The target is a lipid/polyisoprenoid-binding YceI-like domain from a protein of the bacterium Kiloniella.

Target sequence: MSSFITDALSAPSWQLDRNVSQLGFVAVQSGRDVEGLFEEYQASINFHPDDLATSYIRVFVEIDSLSTQSIDRDRVIKSAAFLDSGLYPKAIFETSKIIKSGDDYQAIGMLNLHGVTKKITLPFKAQIISNKLLASGVVSVSRLDFNIGSGQWLKTNVVGDEVRIIFSIKGTREQ

The starting design is a helical minibinder of 70 residues: MNFTFDSATEYVKDKGYSAEEIPEIMEKLRERYREYMRENGDEWSDEDAQLLLLLLLFDVVQEVEEEKRQ

The predicted pose of the binder on its target:
Amino acid sequence: MSSFITDALSAPSWQLDRNVSQLGFVAVQSGRDVEGLFEEYQASINFHPDDLATSYIRVFVEIDSLSTQSIDRDRVIKSAAFLDSGLYPKAIFETSKIIKSGDDYQAIGMLNLHGVTKKITLPFKAQIISNKLLASGVVSVSRLDFNIGSGQWLKTNVVGDEVRIIFSIKGTREQ
Amino acid sequence: MNFTFDSATEYVKDKGYSAEEIPEIMEKLRERYREYMRENGDEWSDEDAQLLLLLLLFDVVQEVEEEKRQ
Repeated sequence: MSSFITDALSAPSWQLDRNVSQLGFVAVQSGRDVEGLFEEYQASINFHPDDLATSYIRVFVEIDSLSTQSIDRDRVIKSAAFLDSGLYPKAIFETSKIIKSGDDYQAIGMLNLHGVTKKITLPFKAQIISNKLLASGVVSVSRLDFNIGSGQWLKTNVVGDEVRIIFSIKGTREQ
Repeated sequence: MNFTFDSATEYVKDKGYSAEEIPEIMEKLRERYREYMRENGDEWSDEDAQLLLLLLLFDVVQEVEEEKRQ
């Protein structure tokens, strides 16, 4: 059939190697950094530097999987006062466009977090070595832009506004 | 949530701090709590005040552990 002869190739798919990948955050509490990790997340990754037009990333993060290595702090962060994981159990990031930016890349897309959807630009480094994809990046978001914390928590002297999302992932090429 | 200064004392005891350390931790906690309540002015809801106390307890405990490593 002529259609399958002319079908465009798409950017390759990558299987996330979760054992060697991390997705985390750094928040500020009373002027001190609080580091956390998400232990449960999934990613659909299509990426190649030479085919950004068909490259695509979608990430689902289980909010209940966060750990700051303090069970009591984790309970507070997940509570209705902050992330409200009972009502908003997942965060979702999906790209609309991936572009090259100097030697690096930008994933432009929508982040749904705490029931709020915002456009974000996620800068990242990416390297393909053999059949392995290595990607890492940091992006700052405002928790208040996502309505995380209300009342007294609109003040930022105890719980800071800036949250850095940090990731380091490795993937193995599928096909 | 019903978190009080008595709850904080029990938390610190359960973490295994000594009889000499507990009063020092609690005094630091009371001082910080008082300062934050003063600086942020207006009346705090009971729930928010309890959350503040718990968060400040985490800060004080972390500082004590950092001091031990020096």

On the target, the site includes helical residues D72, R73, R75, V76, Q152 and W153, strand residues Q29 and R32, and loop residues such as S30 and V158. The binder meets it mainly through helix 3. All structures and binding effects here are computed, not measured. Each candidate is made from and compared with the reference, the best design up to that point. Substitutions are always in the binder.

## Candidate 1: position 62

The substitution is Q to R at position 62, in helix 3, where the glutamine grazes target R73. What it does, basically, is leave predicted binding about as it was. The arginine lies against target R32, where added contact may be offset by repulsion between like charges. The reference is unchanged.

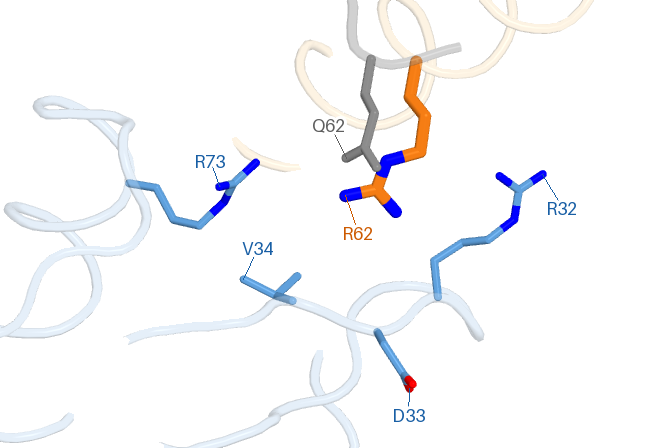
Q to R at position 62 near target R32 and R73, with the old side chain in gray, the new one in orange and target residues in blue. Only one of the repeated predictions is pictured each time, with dashes for its possible hydrogen bonds; the description keeps to bonds found in a majority of the models.

## Candidate 2: position 40

N to Q at position 40 lengthens a loop residue that hydrogen-bonds to target N157. Adding it to the binder should make binding little different. The glutamine reaches target K155 instead, touching it and forming a hydrogen bond, while binder Y36 settles against target N157. This looks like an even exchange of polar partners, and N40 stays.

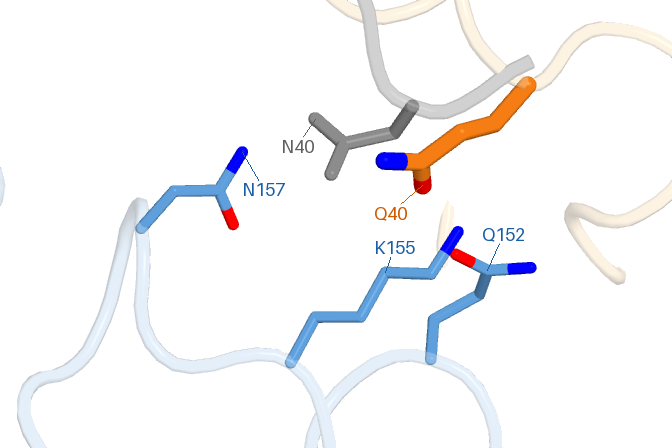
N to Q at position 40, with target Q152, K155 and N157.

## Candidate 3: position 11

Y to R at position 11 replaces a helix 1 tyrosine that rests against target D72. Put simply, the model has this binder sticking to the target more tightly. The arginine keeps that contact and adds a salt bridge to D72, which probably outweighs its closeness to the positive target R75. Binder L54 also gains contact with D72, while binder D59 loses its packing against target Q29. This becomes the reference.

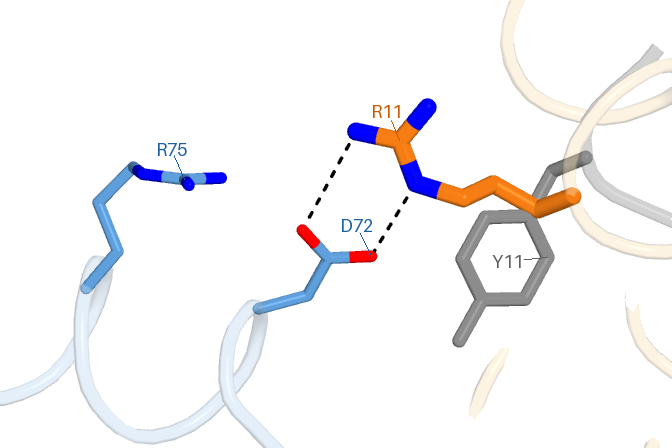
Y to R at position 11, with target D72 and R75.

## Candidate 4: position 1

M to F at position 1 changes the N-terminal residue, which leans on target R75. The predicted effect is to boost binding. The phenylalanine makes no lasting contact with the target in this model, so the contacts do not explain the gain. F1 is carried forward.

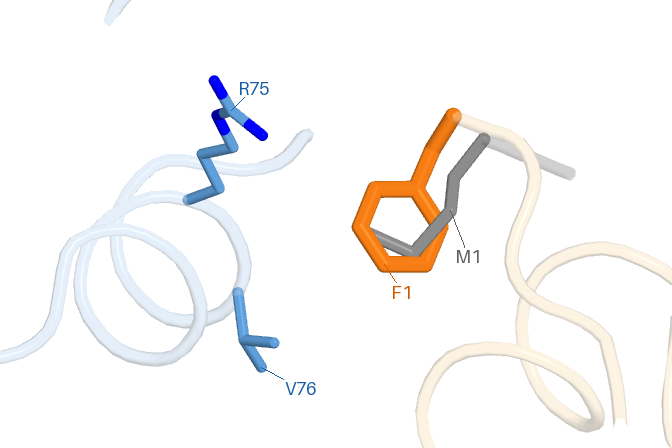
M to F at position 1, with target R75 and V76.

## Candidate 5: positions 59, 62 and 66

Helix 3 takes D to K at position 59, Q to E at position 62 and E to R at position 66. In the reference, D59 hydrogen-bonds to target Q29 and S30, Q62 touches target R32, and E66 forms a salt bridge with R32.

Together these should make binding much weaker. K59 touches S30 without the hydrogen bonds, and R66 puts a positive charge beside R32. Binder E43 also loses a hydrogen bond to target Q152. A new salt bridge from E62 to R32 apparently cannot compensate, though no single substitution can be blamed. None is kept.

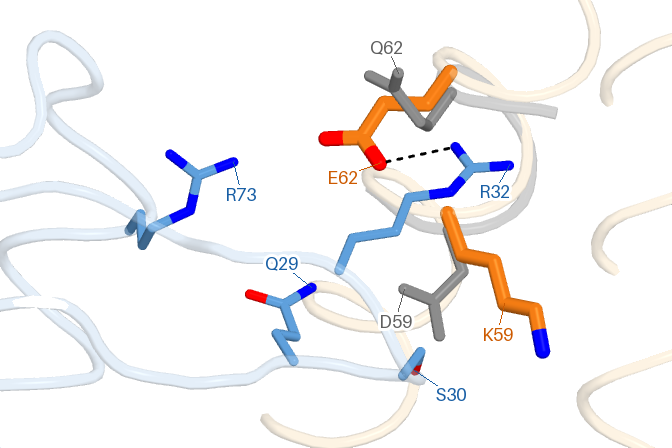
D to K at position 59 and Q to E at position 62, with target Q29, S30, R32 and R73.

## Candidate 6: position 51

L to K at position 51 replaces a helix 3 leucine nestled against target V76 and W153. Put simply, the binder is predicted to stick less tightly. The lysine keeps these neighbours and reaches target A81. Binder F1 and E43 gain packing against target V76 and Q152, respectively, while binder F58 loses contact with target D72. In this version of the binder, the cost may come from placing a charge among nonpolar groups without a polar partner. The reference keeps L51.

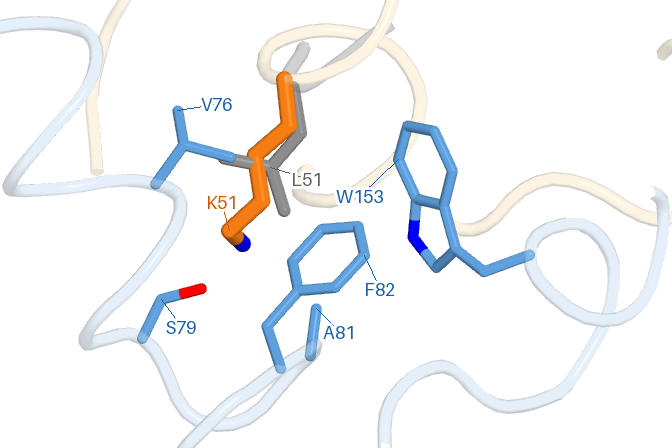
L to K at position 51, with target V76, S79, A81, F82 and W153.

## Candidate 7: positions 36, 48 and 54

This candidate combines Y to W at position 36, D to L at position 48 and L to H at position 54. Y36, in helix 2, touches target V158. In helix 3, D48 lies against target W153 and hydrogen-bonds to it, while L54 meets target D72 and V76.

What the set does is sharply reduce predicted binding. The model cannot place the binder reliably, so new contacts cannot be read. Extra bulk, the removal of a hydrogen-bonding group and a polar ring beside V76 are all possible causes. The set is dropped.

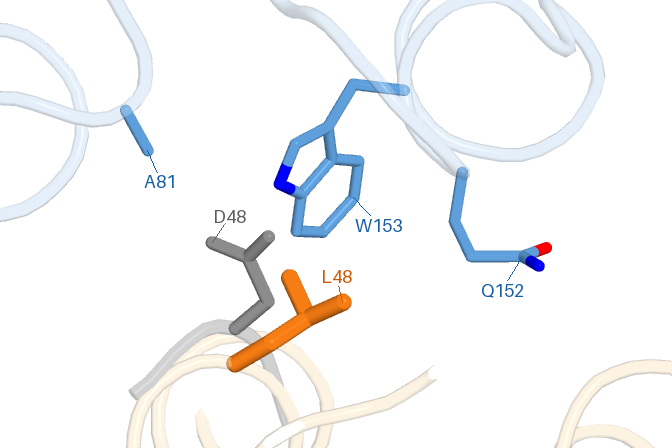
D to L at position 48, with the variant laid onto the earlier design's pose, beside target A81, Q152 and W153.

## Candidate 8: position 11

R to M at position 11 replaces the arginine that pairs with target D72 and sits near target R75. This should make binding weaker. Methionine still touches D72 but cannot form a salt bridge, which suggests that the charge matters beyond simply filling the space. R11 stays.

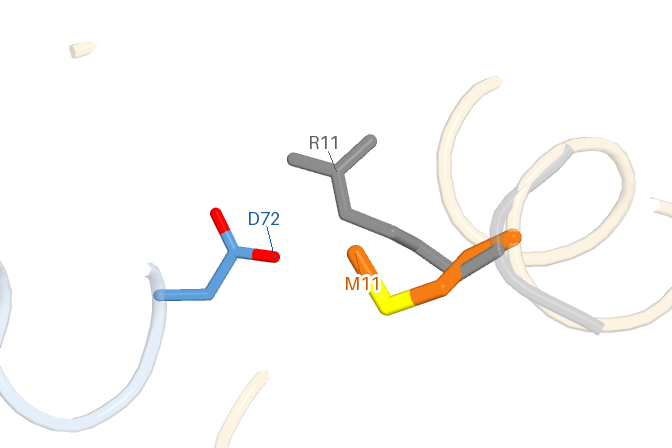
R to M at position 11, with target D72.

## Candidate 9: position 66

E to K at position 66 reverses the charge of a residue salt-bridged to target R32, near the end of helix 3. Put simply, the modelled binder sticks far less tightly. The lysine holds no stable contact with the target, presumably because R32 repels it. This could also account for part of the loss in candidate 5. E66 stays.

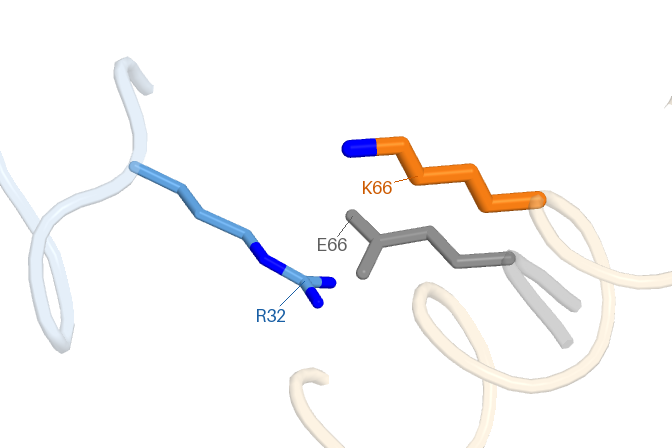
E to K at position 66, with target R32.

## Candidate 10: positions 11, 43 and 58

The substitutions are R to E at position 11, E to I at position 43 and F to K at position 58. R11 pairs with target D72, loop residue E43 hydrogen-bonds to target Q152, and F58 in helix 3 rests against target D72 and R73.

The computed effect is a steep drop in binding, with no trustworthy placement of the binder. In the reference arrangement, E11 would face the negative D72, K58 would neighbour the positive R73, and I43 would lack a hydrogen-bonding side chain. Any of these could contribute, and none is kept.

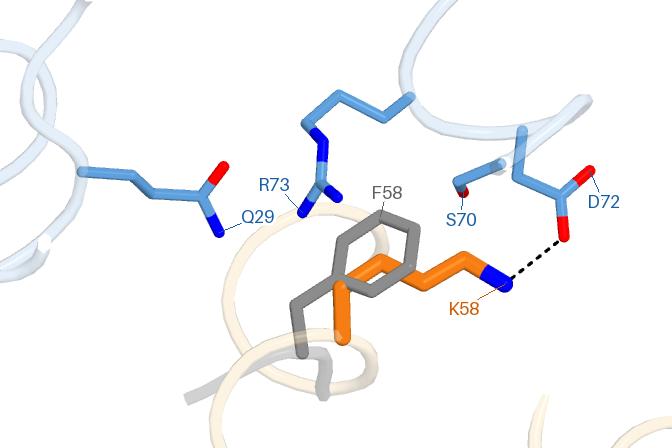
F to K at position 58, with target Q29, S70, D72 and R73.

## Candidate 11: positions 2, 51 and 54

Here N to H at position 2 joins L to K at position 51 and L to V at position 54. N2, in the N-terminal loop, has no regular target partner. L51 touches target V76 and W153, and L54 touches target D72 and V76.

Adding these should make binding tighter. H2 brushes target R75, and V54 keeps the leucine's partners. K51 lies along target V76, A81 and W153 and now hydrogen-bonds to target S79. Binder F1, F3 and L55 gain contact with target V76, D72 and R73, respectively, while binder F58 loses D72.

K51 alone was unfavorable in candidate 6, so context matters. Perhaps the smaller V54 lets the helix settle so that the lysine finds a polar partner, but the contributions are not separated. All three enter the reference.

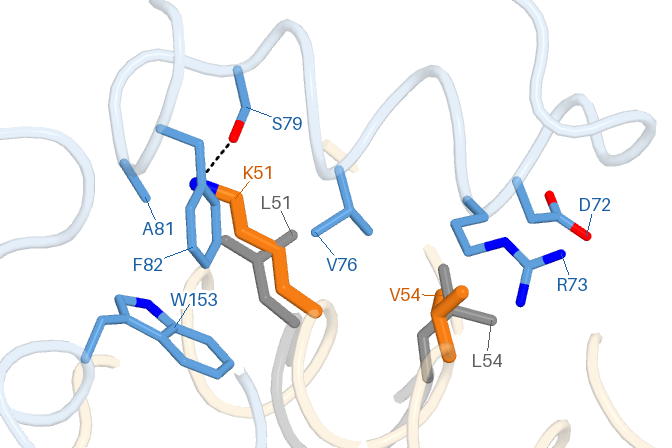
L to K at position 51 and L to V at position 54, with target residues including V76, S79, A81 and W153.

## Candidate 12: position 11

R to H at position 11 changes the side chain that touches and salt-bridges target D72. Put simply, this binder is expected to stick much less tightly. Histidine is shorter and mostly neutral, and it keeps no consistent target contact. Losing both reach and charge would explain the large drop. R11 is retained.

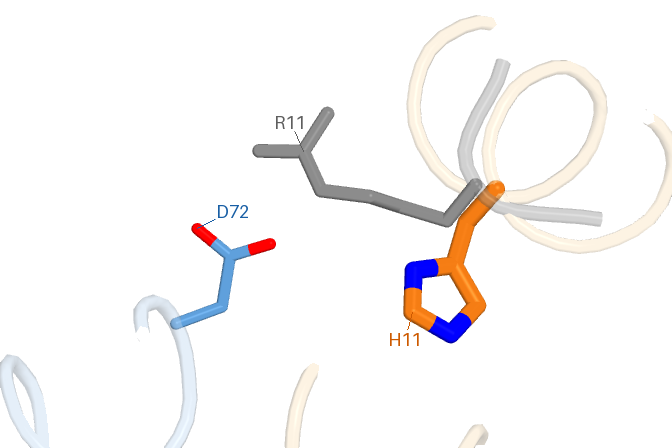
R to H at position 11, with target D72.

## Candidate 13: positions 1, 2 and 44

Three loop residues change: F to G at position 1, H to W at position 2 and W to A at position 44. F1 now covers target R75 and V76, H2 brushes R75, and W44 lies against target Q152 and W153.

What this does, in the model, is reduce binding. G1 loses contact and W2 takes over R75 and V76, but A44 only skims Q152. Binder Y36 gains packing and a hydrogen bond with Q152, while binder L52 and L55 lose target V158 and R73, respectively. The missing ring at position 44 is a plausible but unisolated cause. The reference stands.

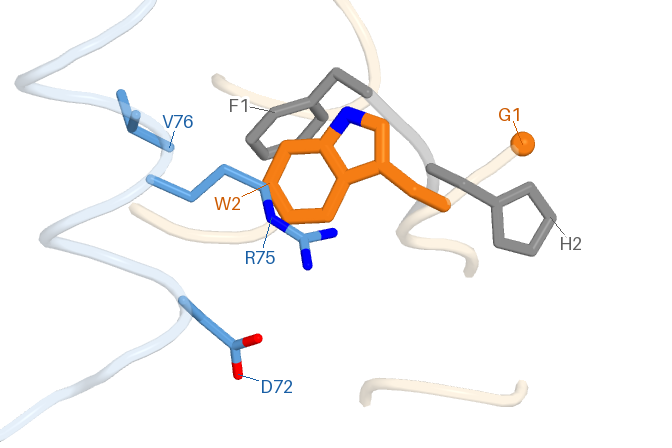
F to G at position 1 and H to W at position 2, with target D72, R75 and V76.

## Candidate 14: positions 44, 48 and 66

This candidate has W to Y at position 44, D to W at position 48 and E to D at position 66. W44 touches target Q152 and W153, D48 touches W153, and E66 pairs with target R32.

The combination should make binding far weaker. Y44 hardly reaches Q152, while W48 sits against Q152 and W153, possibly crowding the area that W44 occupied. D66 keeps the salt bridge, so suspicion falls more on the other two substitutions, though the shorter acid may contribute. All are discarded.

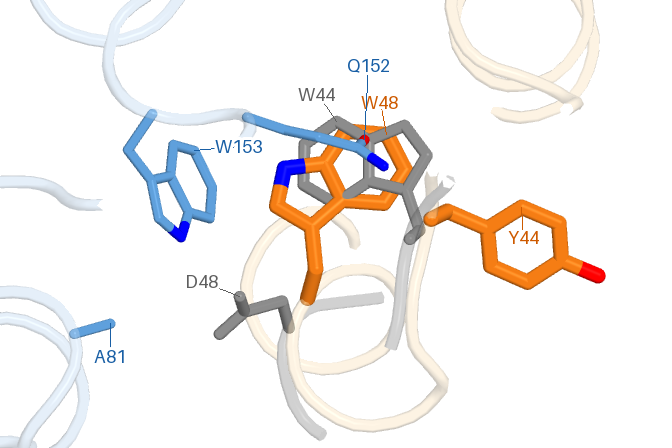
W to Y at position 44 and D to W at position 48, with target A81, Q152 and W153.

## Candidate 15: position 55

L to F at position 55 enlarges a central helix 3 residue surrounded by target Q29, R73, V76, W153 and V158, with a backbone hydrogen bond to Q29. Put simply, the prediction is a binder that sticks less tightly. The phenylalanine keeps all of this and also reaches target F82 and V159. More contact need not mean a better fit, and the rigid ring may be too large here. L55 stays.

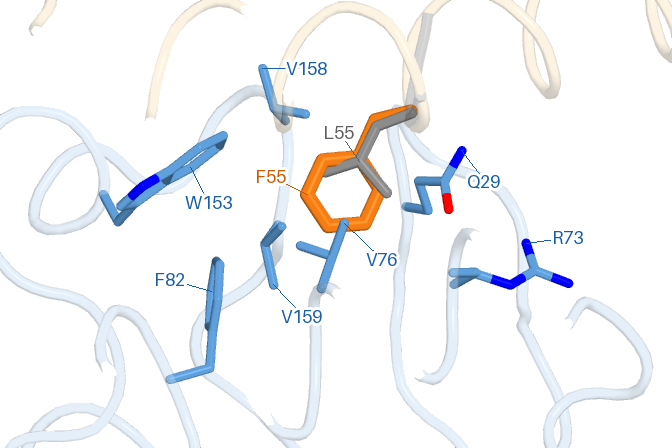
L to F at position 55, with target residues including Q29, V76, F82, W153 and V159.

## Candidate 16: positions 44, 58 and 62

The substitutions are W to S at position 44, F to Y at position 58 and Q to Y at position 62. W44 rests on target Q152 and W153, F58 on target S70 and R73, and Q62 on target R32.

Their predicted effect is to reduce binding. S44 hydrogen-bonds to Q152 but loses W153, and Y58 hydrogen-bonds to S70 but loses R73. Y62 stays against R32, whose salt bridge shifts from binder E66 to D59. Binder Y36 and D48 also gain interactions with Q152. The new polar contacts seem not to repay the lost packing and the E66 pairing. The reference is unchanged.

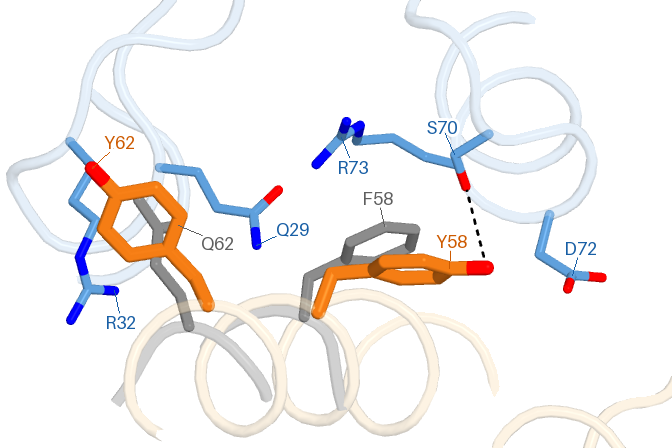
F to Y at position 58 and Q to Y at position 62, with target residues including R32, S70 and R73.

## Candidate 17: positions 21, 58 and 64

E to D at position 21, in helix 2, accompanies F to L at position 58 and V to F at position 64, in helix 3. Of the old residues, only F58 consistently touches the target, at S70 and R73.

Adding these should make binding tighter. L58 keeps the same partners, D21 and F64 stay off the interface, and binder E63 gains a salt bridge to target R32. That bridge or a closer fit of the smaller leucine could help, but no one substitution can be credited. All three are kept.

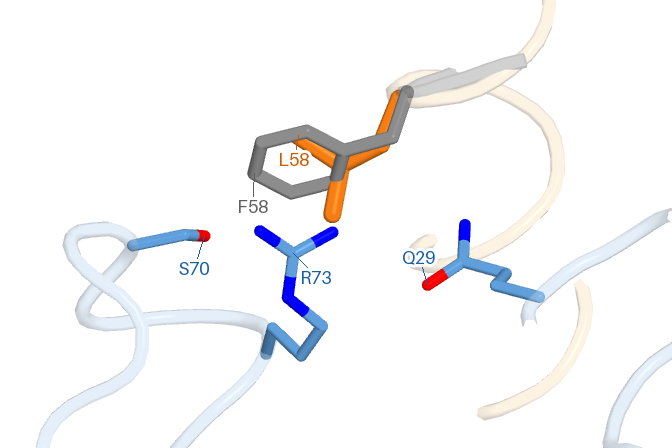
F to L at position 58, with target Q29, S70 and R73.

## The final design

Candidate 17 is the best design overall, with a confidently modelled interface and much stronger predicted binding than the start. It carries the substituted residues F1, H2, R11, D21, K51, V54, L58 and F64.

Final sequence: FHFTFDSATERVKDKGYSAEDIPEIMEKLRERYREYMRENGDEWSDEDAQKLLVLLLLDVVQEFEEEKRQ

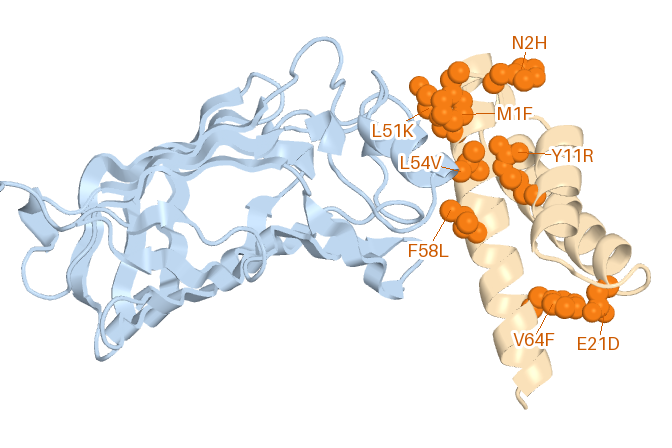
The final complex, with the target in pale blue, the binder in pale orange and side chains that differ from the start as orange spheres.

## What the target wants

The predictions favor complementary charges at two places. Target D72 is best served by arginine at binder position 11, ahead of tyrosine, methionine or histidine. Target R32 favors an acid at binder position 66, joined in the final design by E63. Nearby, binder D59 hydrogen-bonds to target Q29 and S30.

Between these charges, the models favor moderately sized aliphatic side chains on helix 3. Binder L52, V54, L55 and L58 together cover target R73, V76, W153 and V158, although V54 and L58 were only tried in combinations. Binder K51 suits this surface in the company of H2 and V54, but not alone. At the edges, the best design has F1 over target R75 and V76, and W44 and D48 beside target W153.

The predictions argue against a positive charge at binder position 66, loss of the arginine at 11 and phenylalanine at 55. With less certainty, since the evidence comes from combined substitutions, they also argue against shrinking W44, putting a bulky nonpolar residue at 48 or reversing the charge of D59.